Interviewer: This site on an MPN domain-containing protein from Gammaproteobacteria offers strand edges that need hydrogen bonds, beside a helix mixing greasy and polar side chains. How does a 72-residue minibinder satisfy both?

Target: MTQIISIPRTLANRLLTLAQLTPDTEVCGLISNNTEDKYQVYPVNNIANNAHSIFEMDPQQQINAFKLIREKQQTLFAIYHSHPDSDATPSAKDLHDAAYKDTLNIIISLSTEGVLDMRAYFYQQDKIEAVDLIIE

Starting binder: QPEIRFALILARKGGRSHIRAFAIPPDAAEDLEDLDPNDPEASERRLKRLLKKRPGNKTYQRAYEAFLESQQ

The two are predicted to dock like this:
């Protein structure tokens, strides 16, 4: 069973902008929404020592983002991060270090000069499911 | 806050839909932001018309090349 995830152009543009403005490190953060398709992006600092190839979200900023999500009566929609030099597929380390199972993950690759690729995956306990990502 | 404009193309290589994007300069934004990423046949027709109108435009050339690659 394949999921189809539709996101608005404004959300896609926001994520692409965040990745493009910081092309040498993995950017990361949280995305929340509500039942009325209102989305909010919460960028968080990548505190990994090797931030070019790995991401680790700042724990305090992550906690603060969840507090804001609850205050806005929204829920977590996805985690996002970028790949400066690799394609938009999860690495073994991305999978090993994933903090949130049963969560949509959006990966943005900048590995092809002048082109960004955005893909989505649903992380499950024992597998990853690539999902169809489309624009509303 | 700075906002980069992107042309968005739906790619379906490998049986999964994903988004391919490229930044567009302001002078091409009106023409390329109107592409329907969910309709690849309409997107291709639009890109071909833009290239026929301005065959030397490097932004339109790059957009069409990115589109063709996304359909492989």

Designer: Each step is compared with the template, the best design so far. All structures and binding effects here are computed; none is measured. Residues are the binder's unless I call them the target's.

Interviewer: Is predicted binding improved by R16M, S17T, R20Q and A21T?

Designer: On the second strand, R16 touches target T2 and A130, S17 and A21 pair with target backbone, and R20 salt-bridges target D117. It appears not; binding worsens greatly. No reliable pose emerges. Strand pairing may suffer, but no single mutation can be blamed.

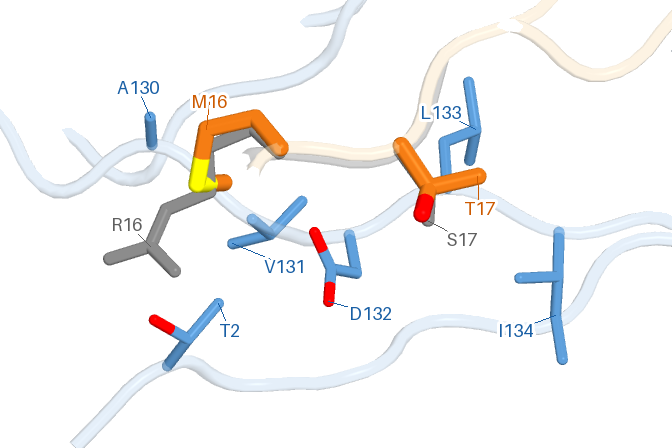
R16M and S17T near target T2, A130 and D132, with old side chains gray, new ones orange and target residues blue. These views use one predicted model apiece and draw its polar contacts as dashes; some don't hold up in repeat predictions, and the text doesn't count them.

Interviewer: Claim: A66I makes a better predicted binder. Agree or disagree?

Designer: A66, on the second helix, has no steady contact. Agree, it is predicted to bind better and becomes the template. Isoleucine reaches target V115, and that hydrophobic contact probably outweighs the loss of R20's salt bridge.

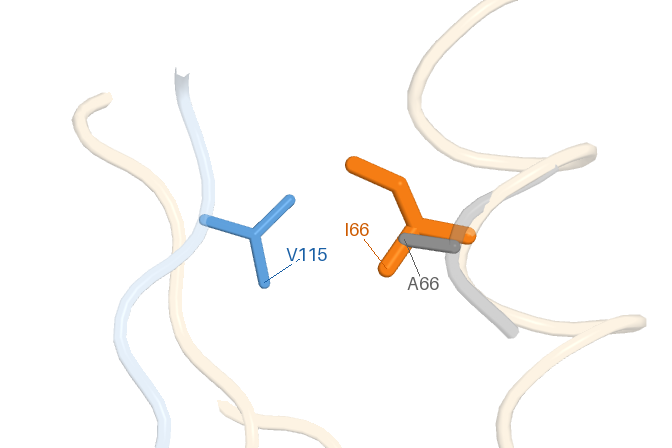
A66I beside target V115.

Interviewer: Classify R16V with E65K: enhancing, neutral or detrimental?

Designer: R16 touches target A130 and hydrogen-bonds to its backbone; helical E65 has no lasting contact. Enhancing, by prediction, so both are kept. V16 still meets target A130, suggesting a compact nonpolar group suffices. K65 stays free, though its charge could contribute.

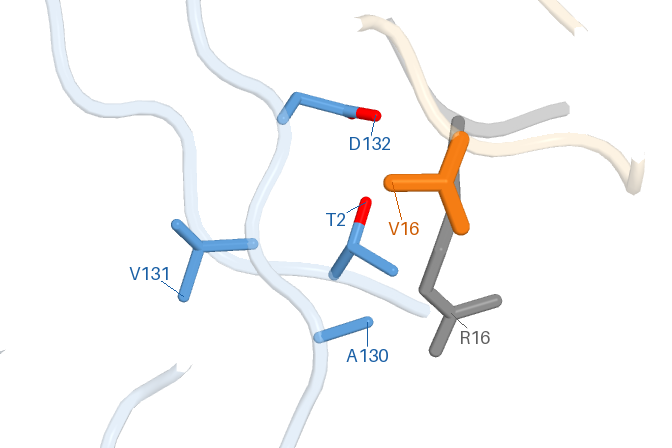
R16V near target T2 and A130.

Interviewer: Tighter or looser after R12K and E44D?

Designer: First-strand R12 salt-bridges target D132; E44, on the first helix, has no steady partner. Neither, really, in the model, so the template stays. Neither new residue engages, and H18 loses its hydrogen bond to target R119. Both lost interactions seem dispensable.

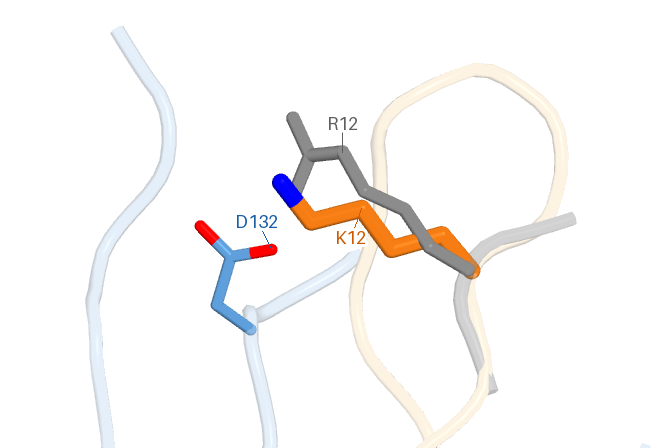
R12K beside target D132.

Interviewer: Could F22S cost the binder some grip?

Designer: Second-strand F22 only grazes target G114. Yes, the predicted grip loosens. Serine hydrogen-bonds to that glycine's backbone, but R20 leaves target V115. The ring may support neighboring packing.

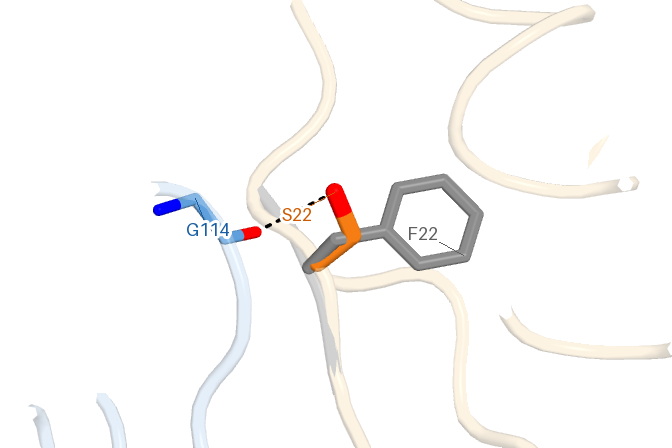
F22S beside target G114.

Interviewer: My colleague expects poorer binding from I4Y with F6M. Is that so?

Designer: Loop I4 lies against target T17, Q20 and L21, first-strand F6 against target L16, T17 and Q20. Yes, predicted binding is far poorer. Both replacements lose target T17 and their backbone bonds to target N13, so the original shapes probably fit this helix better.

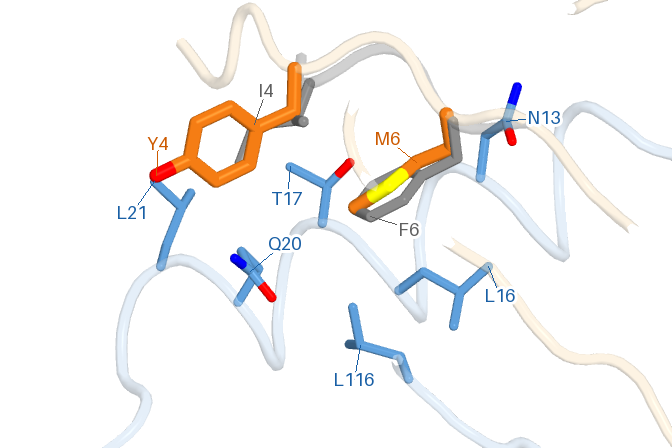
I4Y and F6M near target N13, L16, T17, Q20 and L21.

Interviewer: Does N38F improve the binder?

Designer: Loop N38 hydrogen-bonds to the backbone of target I135. It appears not; predicted binding worsens. Phenylalanine rests on target I134 and I135, which apparently cannot repay the lost bond.

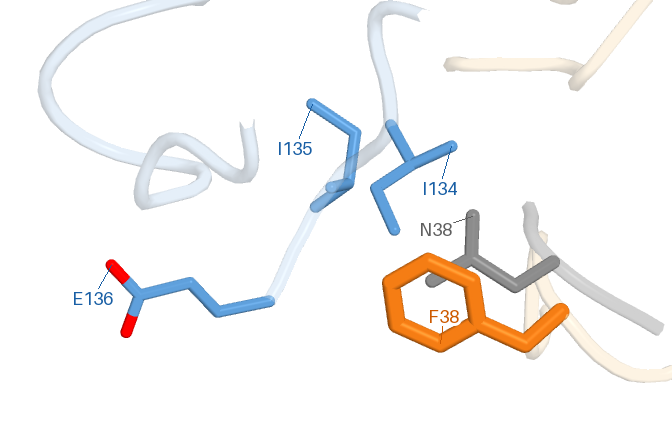
N38F near target I134, I135 and E136.

Interviewer: Suppose I claim P2E, A28D, L35E and S43A beat the template. Agreed?

Designer: In the loops, P2 brushes target T17 and L21, and L35 brushes target R9; A28 and helical S43 lack steady contacts. Agreed, modelled binding improves, and all four carry forward. E35's backbone bonds to target R9, replacing bonds from F6 and E33, while the other three stay free. F6 gains packing against target N13 and L116. Seating may improve, but the credit belongs to the set.

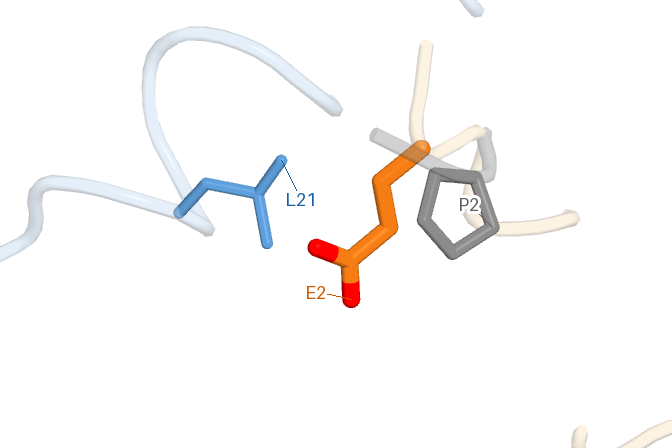
P2E beside target L21.

Interviewer: Are A23V and A63V enhancing, neutral or detrimental?

Designer: Strand residue A23 skims target G114, and helical A63 skims target V115. Detrimental, the model says. V23 makes only glancing contact, while V63 meets target V115 and R20 loses it. The added bulk may displace an existing contact.

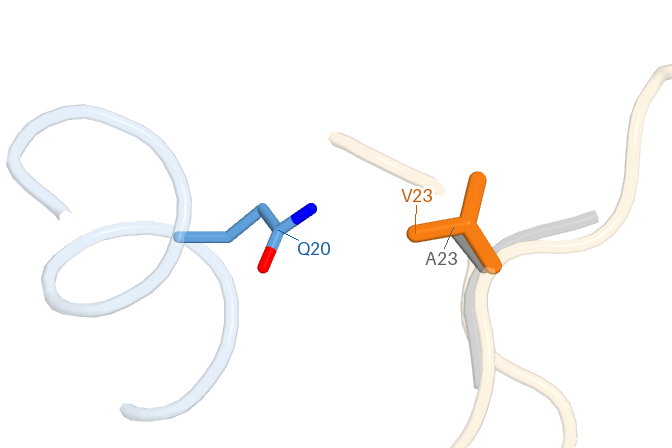
A23V beside target Q20.

Interviewer: Does F6R bind tighter or looser?

Designer: F6 nestles among target N13, L16, T17, Q20 and L116. Far looser, by prediction, with no dependable pose. Burying a charge beside those leucines is probably costly.

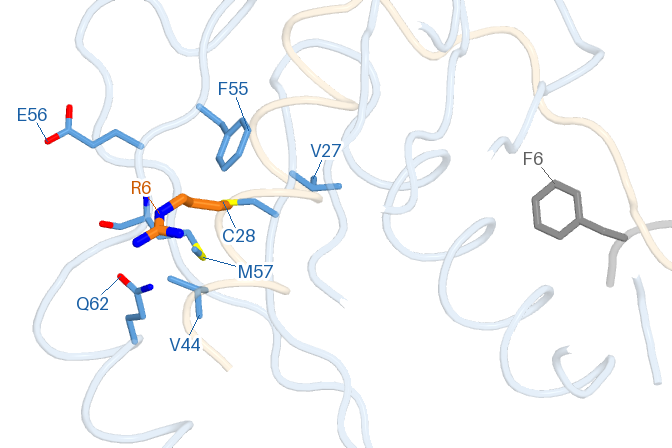
F6R, laid onto the template's pose, with target V27, F55 and M57.

Interviewer: My colleague thinks F6E binds more poorly. Your opinion?

Designer: It replaces the same ring between the target's helix and L116. Your colleague matches the prediction: far poorer, and no convincing pose. Both charges fail, suggesting a need for nonpolar packing.

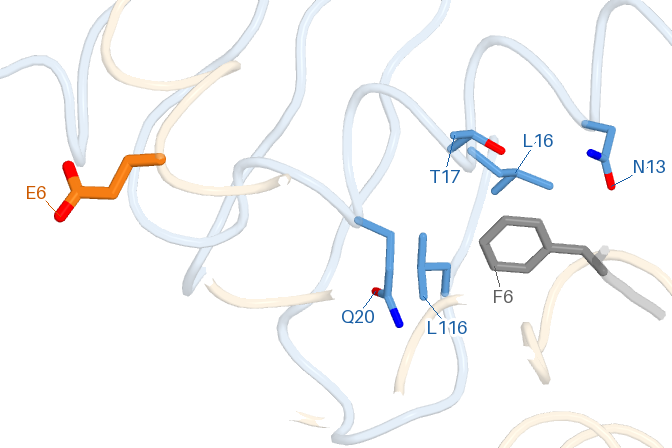
F6E, laid onto the template's pose, near target L16, Q20 and L116.

Interviewer: Could V16M, S17Y, H18W and R62W cost some grip?

Designer: V16 meets target A130, S17 target D132, H18 target D117 and R119, and helical R62 target T112, E113 and V115. Yes, the computed grip loosens greatly. The mutated strand positions keep their contacts, but W62 packs only against target T112, and R20 loses its bonds to target backbone. Crowding is plausible.

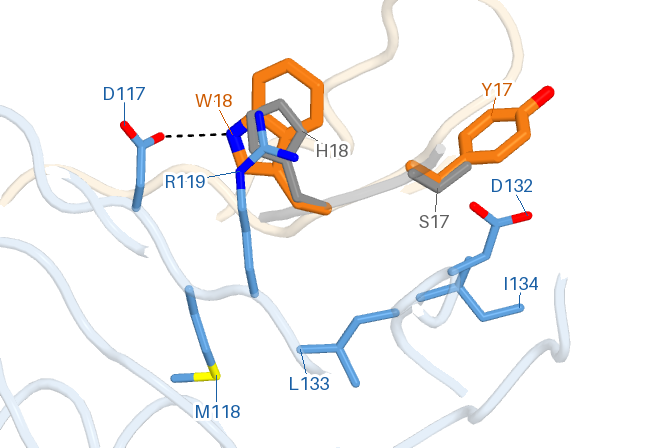
S17Y and H18W near target D117, R119 and D132.

Interviewer: Is the binder improved by I19V and A21L?

Designer: Both positions pair with target backbone; I19 sits against target M118, L133 and I135, A21 against target L16. It appears not; predicted binding falls sharply, leaving no trustworthy pose. Valine may underfill its space, or leucine overfill its own.

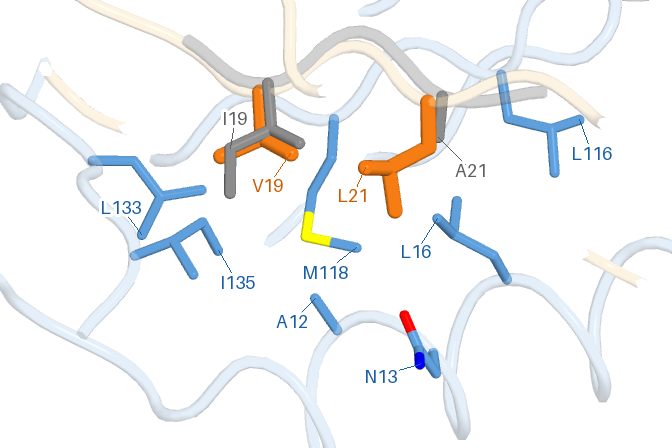
I19V and A21L near target L16, M118, L133 and I135.

Interviewer: Claim: F6S, H18D, I19T and D34I make a better binder. Do you agree?

Designer: F6 and I19 cover hydrophobic patches, H18 bonds to target D117, and loop D34 has no steady partner. Disagree; it is predicted to bind far worse, and its placement is uncertain. Smaller polar residues at 6 and 19 probably sacrifice hydrophobic burial.

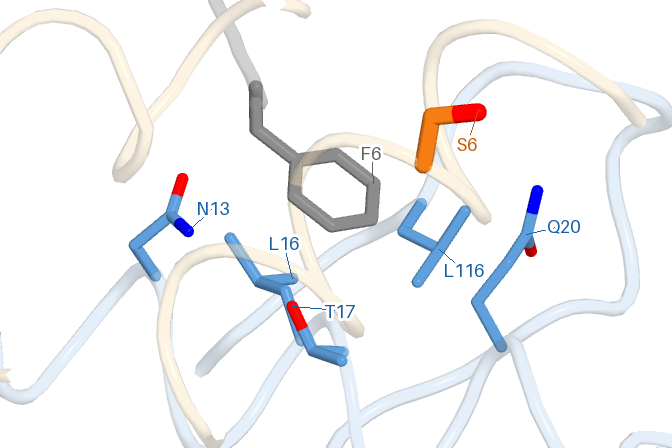
F6S, laid onto the template's pose, near target L16, T17 and L116.

Interviewer: How would you classify F6W, S17H, R20H and F22A?

Designer: F6 lies on the target helix, S17 on target D132, and R20 and F22 on target V115. Strongly detrimental, as computed. Without a credible pose, contacts cannot explain why.

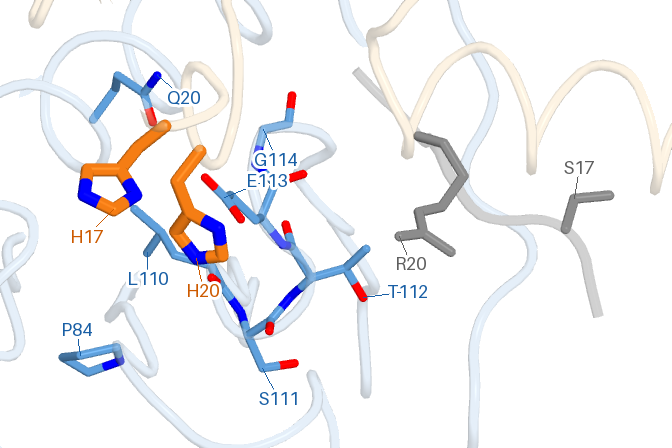
R20H and S17H, laid onto the template's pose, with target T112, E113 and G114.

Interviewer: Tighter or looser with I4P, L8I, V16R and E35D?

Designer: I4 covers target T17, Q20 and L21, L8 target R9 and I135, and V16 target A130; E35 bonds to target R9. Looser, in the prediction. P4 loses target Q20 and L21, and I8 loses target R9. That thinner packing may dominate, although R16 reaches target T2 and D35 keeps the bond.

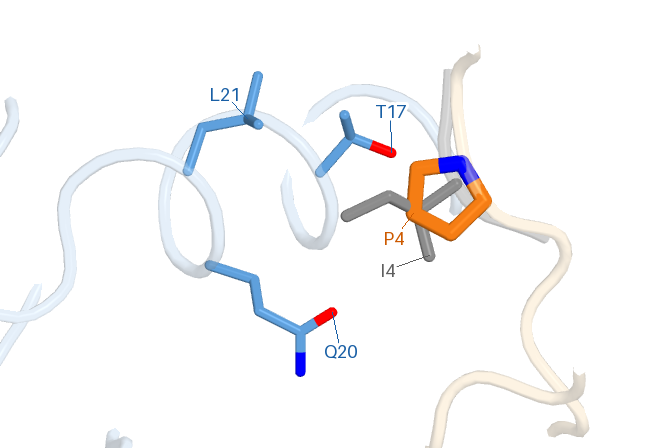
I4P near target T17, Q20 and L21.

Interviewer: Do E3Y, S17F, H18D and R62N weaken binding, as my colleague suspects?

Designer: Loop E3 bonds to target N13, S17 to target D132, H18 to target D117, and R62 to target E113. Yes, predicted binding is much weaker. Y3 loses its bond and N62 its packing, though F17 adds target I134. D18 salt-bridges target R119 but sits near target D117, where repulsion may offset that gain.

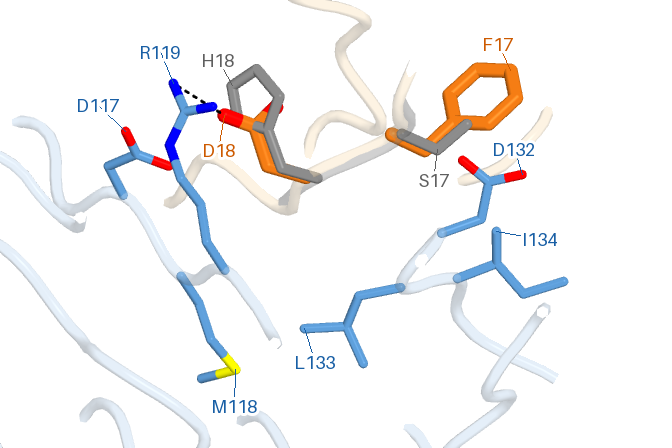
S17F and H18D near target D117, R119, D132 and I134.

Interviewer: Might R5Q and A63Y loosen the hold?

Designer: Loop R5 grazes target N13, and A63 target V115. Yes, the modelled hold loosens greatly. Q5 changes little. Y63 engages target G114 and V115, but I4, F6 and L8 each lose packing, as if the ring tilts the binder.

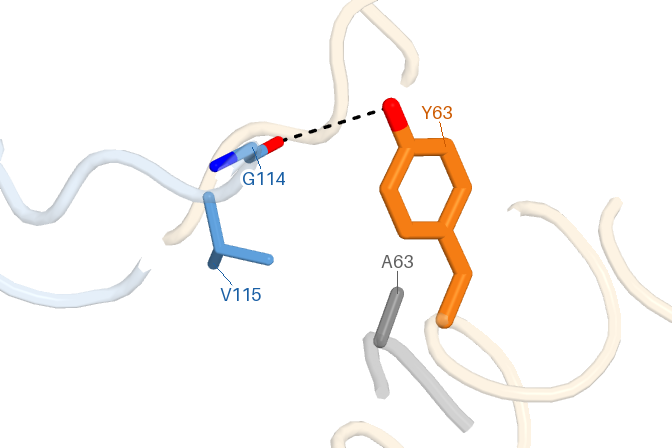
A63Y beside target G114 and V115.

Interviewer: Do E2L, G15R, H18W and T59S improve it?

Designer: In the loops, E2 is free and G15 skims target D132; H18 meets target D117 and R119, and helical T59 target G114. It appears not; predicted binding is far worse. L2 and R15 make glancing contacts, W18 keeps its partners, and S59 lets go. Losing that packing or glycine's flexibility could matter, but the cause is unclear.

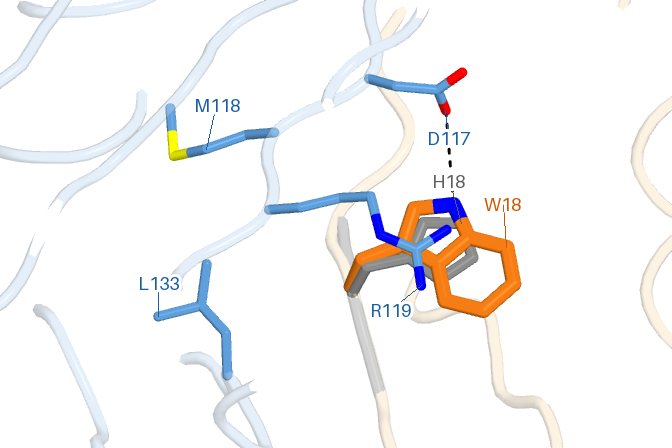
H18W near target D117 and R119.

Interviewer: Which design is best overall?

Designer: The template carrying P2E, R16V, A28D, L35E, S43A, E65K and A66I, predicted to bind far better than the start, with a confidently modelled interface.

Its sequence: QEEIRFALILARKGGVSHIRAFAIPPDDAEDLEDEDPNDPEAAERRLKRLLKKRPGNKTYQRAYKIFLESQQ

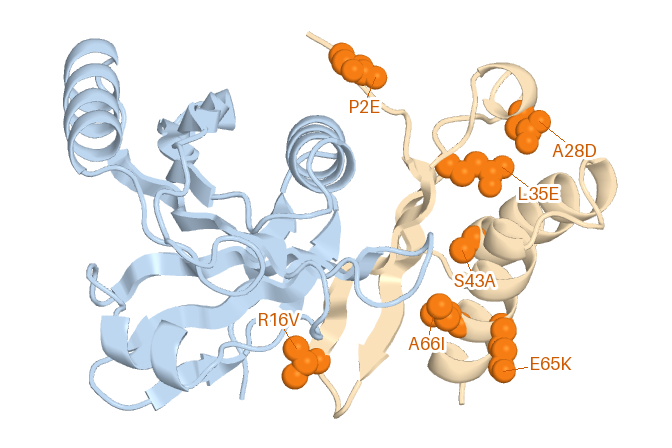
The final complex, target pale blue and binder pale orange, with side chains changed from the start as orange spheres.

Interviewer: What does this target want from a binder?

Designer: The predictions favor backbone pairing from S17, I19 and A21 to target L133, M118 and L116, with isoleucine filling the patch at 19 and small residues at 17 and 21, though those positions only change in groups. They favor hydrophobic I4 and F6 along the target helix, I66 against target V115, and a ring at 22. Polar side chains suit places where they reach target backbone, as R20, N38 and R62 do.

They disfavor charge at 6, bulk at 63, and new contacts gained at the expense of existing packing.